# Nanobody side chains against an SMI1/KNR4 family protein

The target is an SMI1/KNR4 family protein from Flavobacteriales, and the sequence here may be one domain of it. The site consists mostly of strands and their neighbouring loops, with a small contribution from a helix.

Target sequence: MEYKFTTNPYGQKNMSDKMFGIDVATLSQEDWALEGIGWDEWTVEEIQMIIDESKALQGNQTYTYQIVGSDLIIIIDRPLGAYFFSARSEKEEADIIWSFDKFIDFMEQFKAFVRENS

Starting nanobody (VHH): QVQLVESGGGMVQPGGSLRLSCAASGFTVYDYLMSWVRRAPGKGPEWVSYIIPGRNAKLYADSVKGRFTISRDNAKNTLYLQMNSLKPEDTALYYCARLQGVGPLDDAYWGQGTQVTVSS

The two are predicted to dock like this:
Amino acid sequence: MEYKFTTNPYGQKNMSDKMFGIDVATLSQEDWALEGIGWDEWTVEEIQMIIDESKALQGNQTYTYQIVGSDLIIIIDRPLGAYFFSARSEKEEADIIWSFDKFIDFMEQFKAFVRENS
Amino acid sequence: QVQLVESGGGMVQPGGSLRLSCAASGFTVYDYLMSWVRRAPGKGPEWVSYIIPGRNAKLYADSVKGRFTISRDNAKNTLYLQMNSLKPEDTALYYCARLQGVGPLDDAYWGQGTQVTVSS
């Protein structure tokens, strides 16, 4: 795994509540937009719904998911994959582009992490 | 209070161009995920393009990439779709949409649409 799931993605001291996300200290330059994942209140049910909706896409359908406050936007187009857009990026194109299978594999691993730590 | 009014559609021959406009009121276009969506006869909605809030990043469907350009004019609070090299398969009712999802579902505000017809 090129990144590390954690319950404290931003390294905050004395946290009483878990924040599920990616440890930002482990992110590479090409994957840094994943820092935005920790802004949402993730549940197993929400992650499963995203997986199911993405797999159910047909034809020219897309699926969009916005992290609260539009900090990270994920657009899924089944033939082309998953496109990540960070609000902190200045690029005119997607910050991360994953294949569909890579996106699903990531979400399955994240779901397992959230389940284990809930 | 949110309104989206599309205009600029019409009839054109294959290879022609059109520029669609979407006048928005009740919110600031720059701050929201905005999209053009089309609905061809006998088909469901097809997402054409997205423009990302707060930045100049865009995404296009493969079927329109290189031919269509999404943009916005913040002073006029207006979203545009420049359509070049139009093909008969581009014939559709085109909608401007403001995506409103917190979470995974695409629950958008829509206008009434503007008709684009491409035929010889």

Nothing here rests on binding measurements: structures and outcomes alike are computed. Residues are numbered sequentially along each chain, without an antibody numbering scheme. Each step makes one replacement in the best design so far and is compared with that design.

## CDR3 and CDR2 against the strands and loops

The first step, L105N in CDR3, scores below the starting design. The leucine only grazes target Y63, and the asparagine variant cannot be placed reliably on the target. So light a contact does not explain the loss.

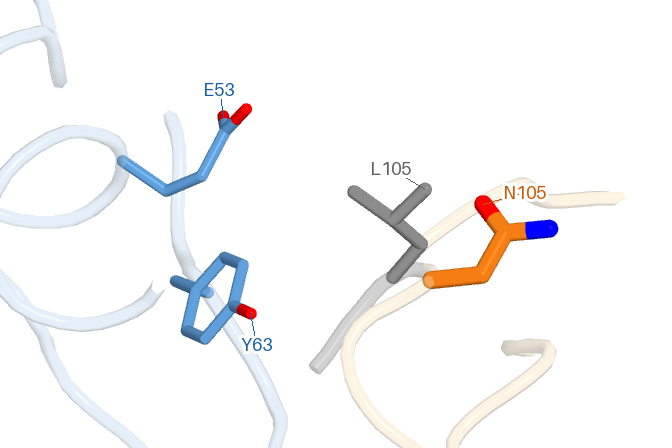
L105N near target E53 and Y63, with the old side chain in gray, the new one in orange and target residues in blue. Here and below, any dashes link polar atoms that lie close in one sampled model; a bond that most other predictions lack is treated as absent in the text.

R55Y in CDR2 is predicted to bind far more weakly. The arginine hydrogen-bonds to the backbone of target S86, K91 and E93, rests against S89 and forms a salt bridge with D95. The tyrosine variant has no dependable pose. A neutral ring with one hydroxyl probably cannot replace a charged group that donates hydrogen bonds in several directions.

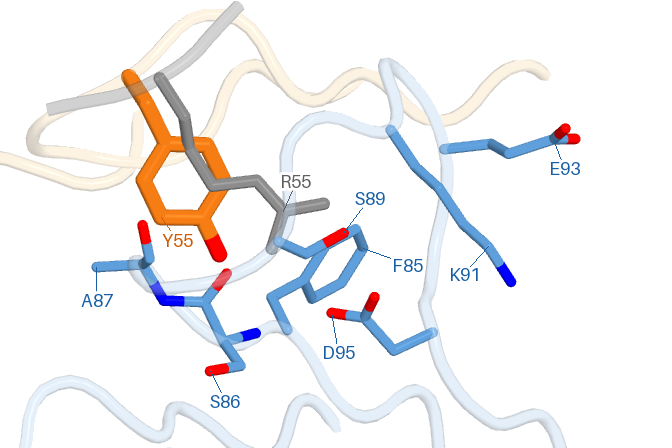
R55Y beside target S86, S89, K91, E93 and D95.

P104E in CDR3 is expected to hurt. The proline lies against target M49 and Y65, and its backbone hydrogen-bonds to Y63. With glutamate, the binding geometry is uncertain. One possible cause is that the new negative charge is unwelcome near target E53.

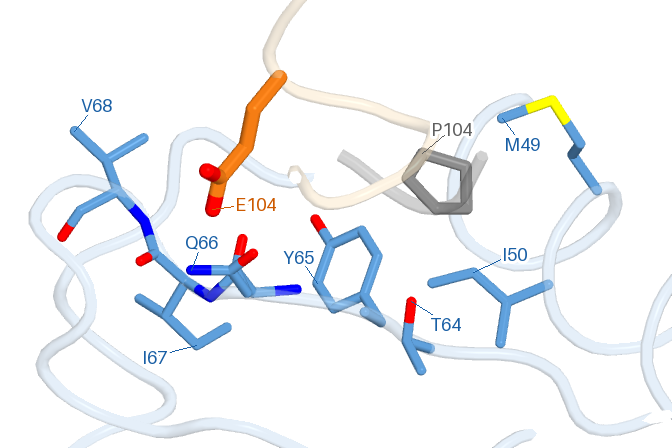
P104E laid onto the earlier design's pose, with target residues including M49, T64, Y65 and Q66.

With I52P in CDR2, predicted affinity falls sharply. The isoleucine makes a hydrophobic contact with target F85, and no convincing complex emerges with proline. Proline has less reach and restricts the backbone, so it may disturb both this contact and the shape of CDR2.

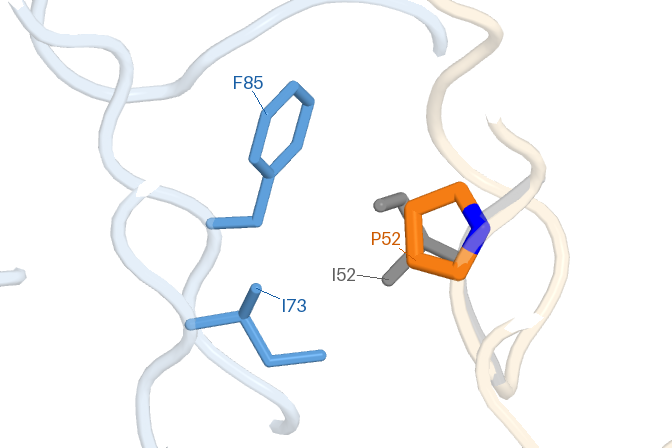
I52P laid onto the earlier design's pose, next to target I73 and F85.

## CDR3 near target T64 and Q61

L99V is superior by the score and is carried forward. Leucine only brushes target T64 and Q66, whereas the shorter, branched valine settles against T64. Elsewhere, binder L33 gains contact with target I75, and binder W47 gains hydrogen bonds to target D77 and, backbone to backbone, N60. In exchange, binder Y50 leaves target T64, and binder P104 loses its contact with target M49 and its hydrogen bond to Y63. The benefit may therefore come from a reseating of the whole interface.

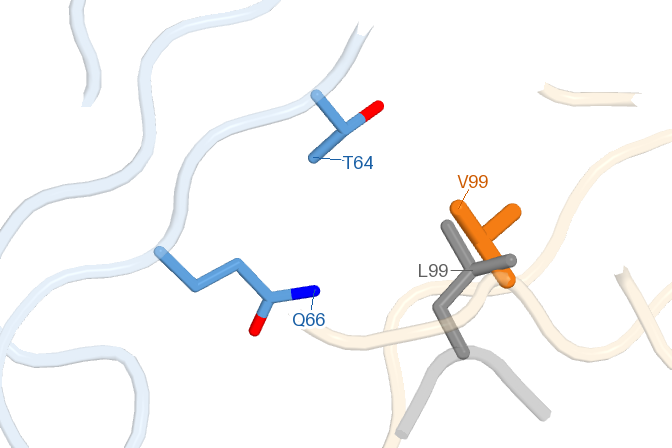
L99V beside target T64 and Q66.

V99N is inferior by the score, so valine stays. Asparagine keeps no consistent contact with target T64 or any other target residue, and the hydrogen bond from binder D106 to target Q61 also disappears. Of the three residues tried here, the compact nonpolar one seems to support the loop best.

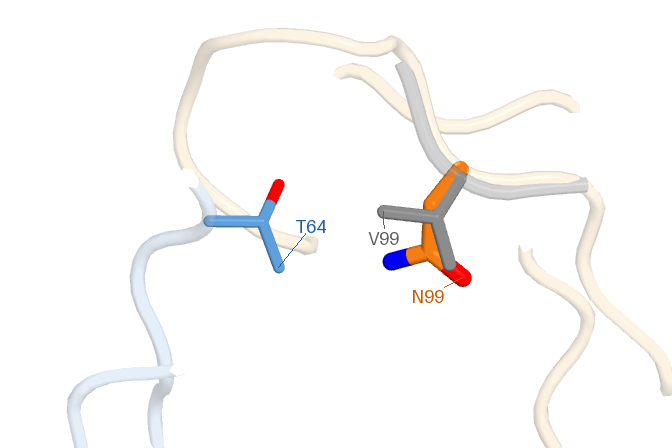
V99N beside target T64.

D106L raises predicted affinity and joins L99V in the best design so far. Aspartate hydrogen-bonds to target Q61, while leucine only skims it. Binder R55, V99 and V102 also lose contact with target F85, T64 and Y63, respectively, so the contacts do not account for the gain. Removing a negative charge near an acidic target could contribute.

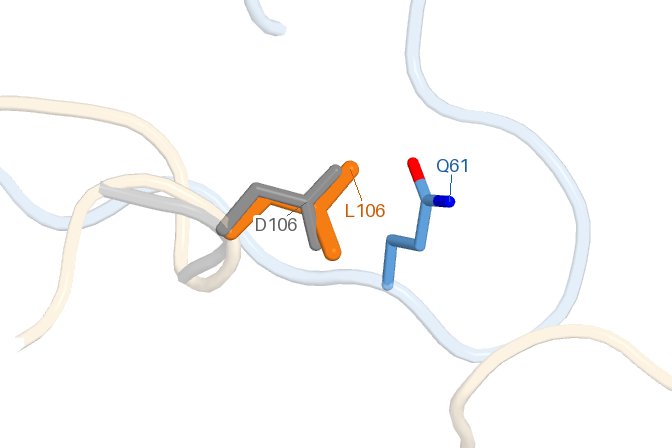
D106L beside target Q61.

## Around target F85 and Q61

I52W scores far below the best design so far. Isoleucine still sits against target F85, while the tryptophan variant has no trustworthy placement. The large ring probably does not fit. Together with the proline result, this suggests that position 52 needs a particular shape as well as hydrophobicity.

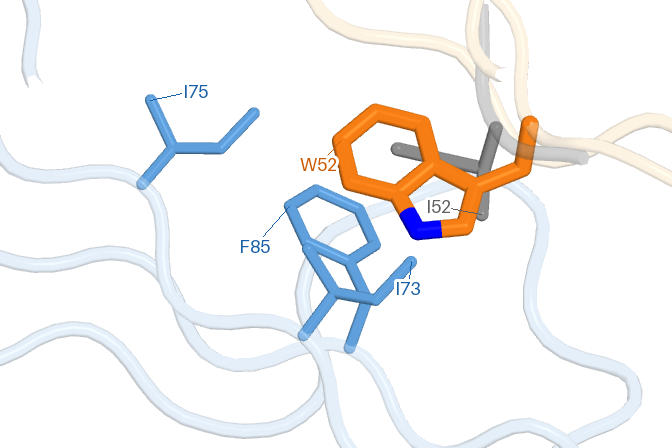
I52W among target I73, I75 and F85.

L106N is expected to hurt badly. Leucine's light touch on target Q61 gives way to no lasting contact. Binder Y50, V99 and G103 gain contacts with target T64, but binder L33 loses target I75, and binder W47 loses its packing and backbone hydrogen bond with target N60. Since asparagine is also neutral, charge removal alone is unlikely to explain leucine's advantage, and its nonpolar character probably matters.

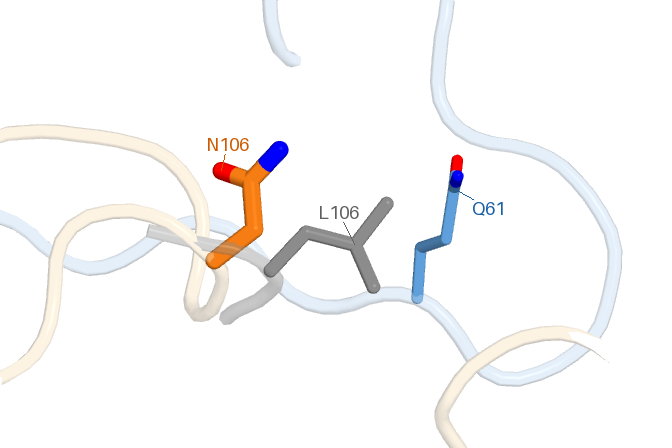
L106N beside target Q61.

## CDR2 along the target loop from S86 to E93

N56H leaves the score essentially unchanged, and asparagine is retained. Both side chains make only glancing contact with target E92 in this comparison, which may be why the exchange is tolerated.

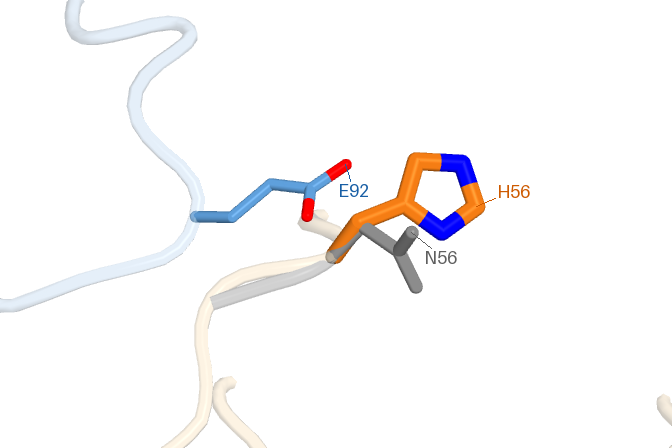
N56H beside target E92.

R55Y, now made alongside L99V and D106L, is again predicted to bind far more weakly. This time tyrosine has a modelled position, lying against target A87, R88 and S89 and hydrogen-bonding to the A87 backbone. Gone are arginine's bonds to the backbone of target S86, K91 and E93 and its salt bridge with D95. Binder W47 also loses its backbone bond to target N60 and its hold on D77. The new contacts appear to be a poor substitute for the charged network.

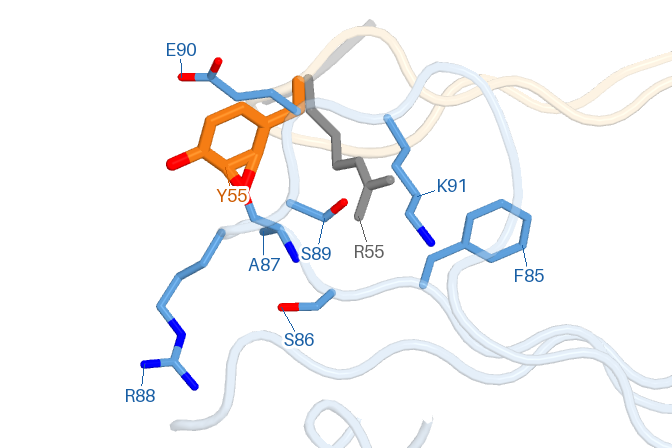
R55Y along target residues F85 to K91.

With A57T, predicted affinity falls. Threonine keeps alanine's contacts with target F85 and E92, reaches E93 and hydrogen-bonds to the K91 backbone, while binder R55 gains contact with target F85. However, the backbone hydrogen bond between binder K58 and target E92 is lost. The extra bulk may hold the two main chains apart, costing more than the added contacts return.

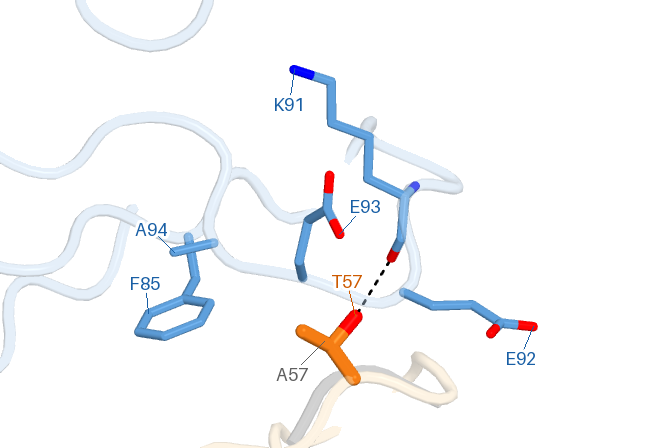
A57T with target F85 and residues K91 to A94.

## The hydrophobic surface around target I75

L59D in CDR2 is far inferior by the score. Leucine covers target I75 and Y83, and the aspartate variant yields no reliable complex. A carboxylate on this largely nonpolar surface would probably give up its bound water with little compensation.

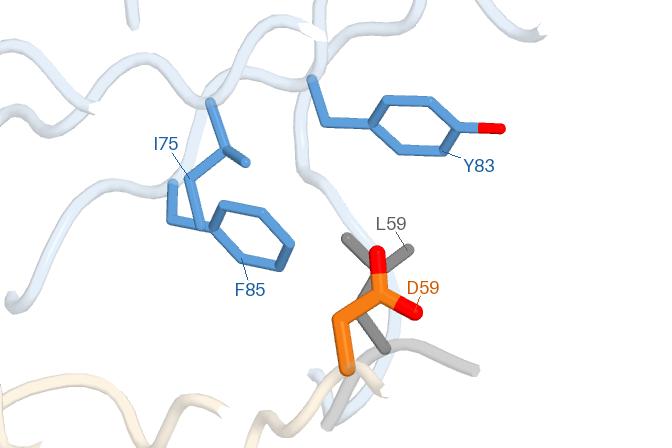
L59D facing target I75, Y83 and F85.

L33S in CDR1 also scores far below the best design so far. This leucine too rests on target I75, and with serine the nanobody's placement is uncertain. A small polar side chain likely leaves that hydrophobic surface poorly covered.

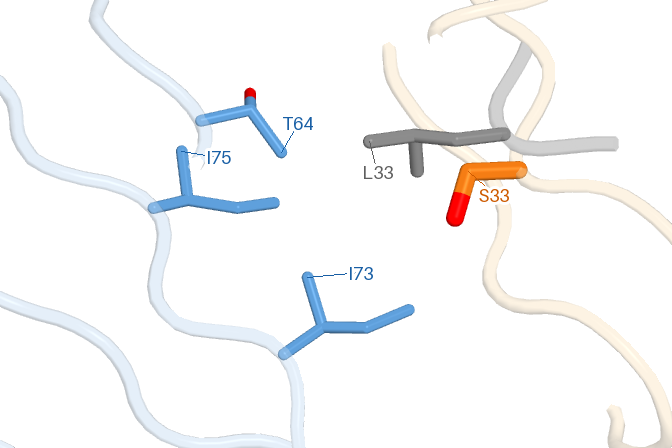
L33S facing target T64, I73 and I75.

## Around target Y63 and I73

P104R is predicted to bind more tightly and is carried forward with L99V and D106L. In the preceding design, proline lies against target Y63. Arginine keeps that contact and adds a salt bridge to E53 on the target helix. The charge pairing is the likely benefit, consistent with the earlier loss for glutamate here.

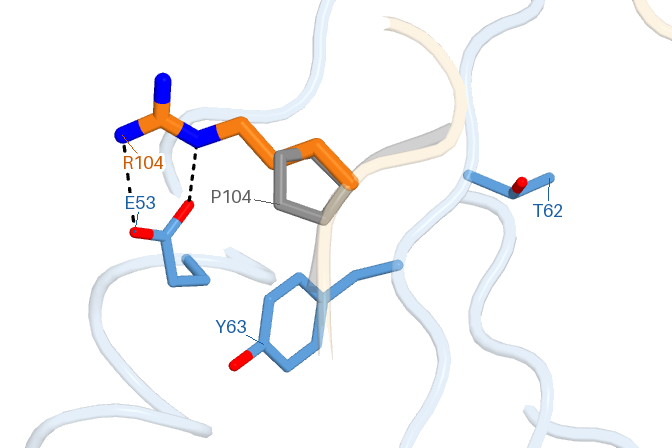
P104R with target E53, T62 and Y63.

P53W in CDR2 lowers predicted affinity steeply. Proline and tryptophan both contact target I73, so the contacts leave the result unexplained. Proline may hold CDR2 in a useful shape, or tryptophan may be too bulky.

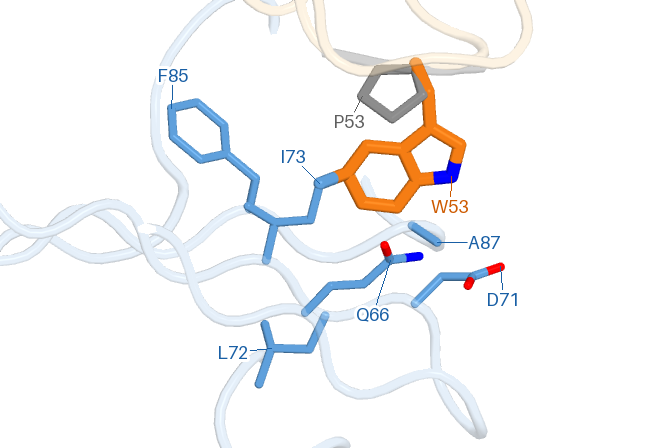
P53W among target residues including Q66, I73, F85 and A87.

R104S is expected to hurt, and arginine stays. Serine has only marginal contact with target T62 and Y63, giving up both the E53 salt bridge and the packing against Y63. This supports the inference that length and positive charge suit position 104.

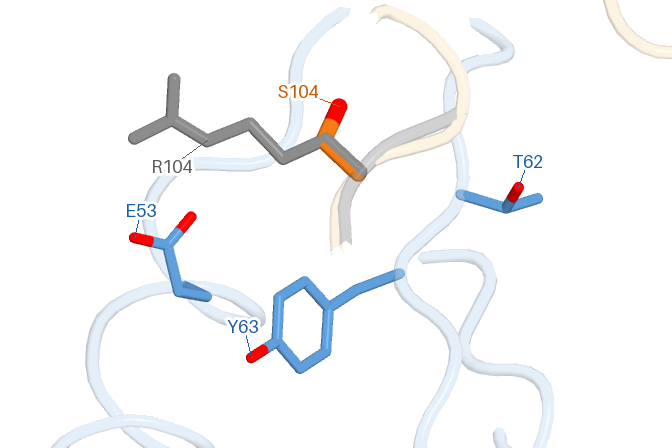
R104S with target E53, T62 and Y63.

## The interface as a whole

The best design overall carries L99V, P104R and D106L. It scores far above the start, and its complex is predicted with confidence.

Final sequence: QVQLVESGGGMVQPGGSLRLSCAASGFTVYDYLMSWVRRAPGKGPEWVSYIIPGRNAKLYADSVKGRFTISRDNAKNTLYLQMNSLKPEDTALYYCARVQGVGRLLDAYWGQGTQVTVSS

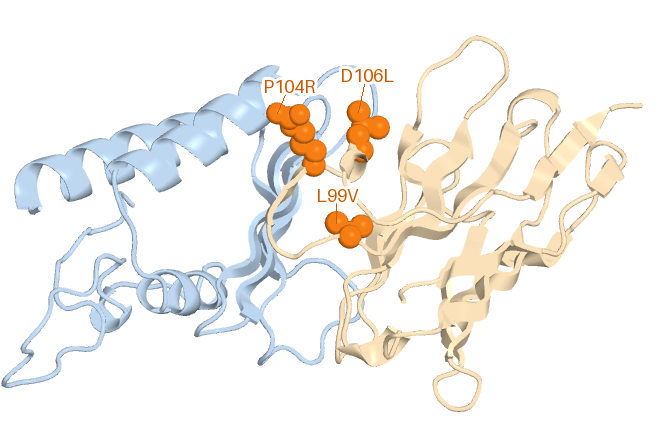
The final complex, with the target in pale blue, the binder in pale orange and side chains that differ from the start as orange spheres.

In this model, CDR3 runs along a target strand, with binder G101, G103 and L105 making backbone hydrogen bonds to target Q66, T64 and T62, respectively. Binder W47, in the framework, hydrogen-bonds to target N60 and D77, and binder Y50 to target T62, though neither position is tested by replacement.

The predictions favor aliphatic side chains over the target's I73, I75, Y83 and F85 surface: leucine at binder positions 33 and 59, isoleucine at 52 and proline at 53. They favor arginine at 55, for the target's loop backbone and D95, and at 104, for target E53 and Y63. They also prefer a small alanine at binder position 57, a compact valine at 99 and leucine at 105 and 106, while 56 accepts asparagine or histidine.

By the same predictions, the things to avoid in the binder are polar or acidic replacements at the nonpolar positions, tryptophan at 52 or 53, proline at 52, added bulk at 57 and the loss of either arginine.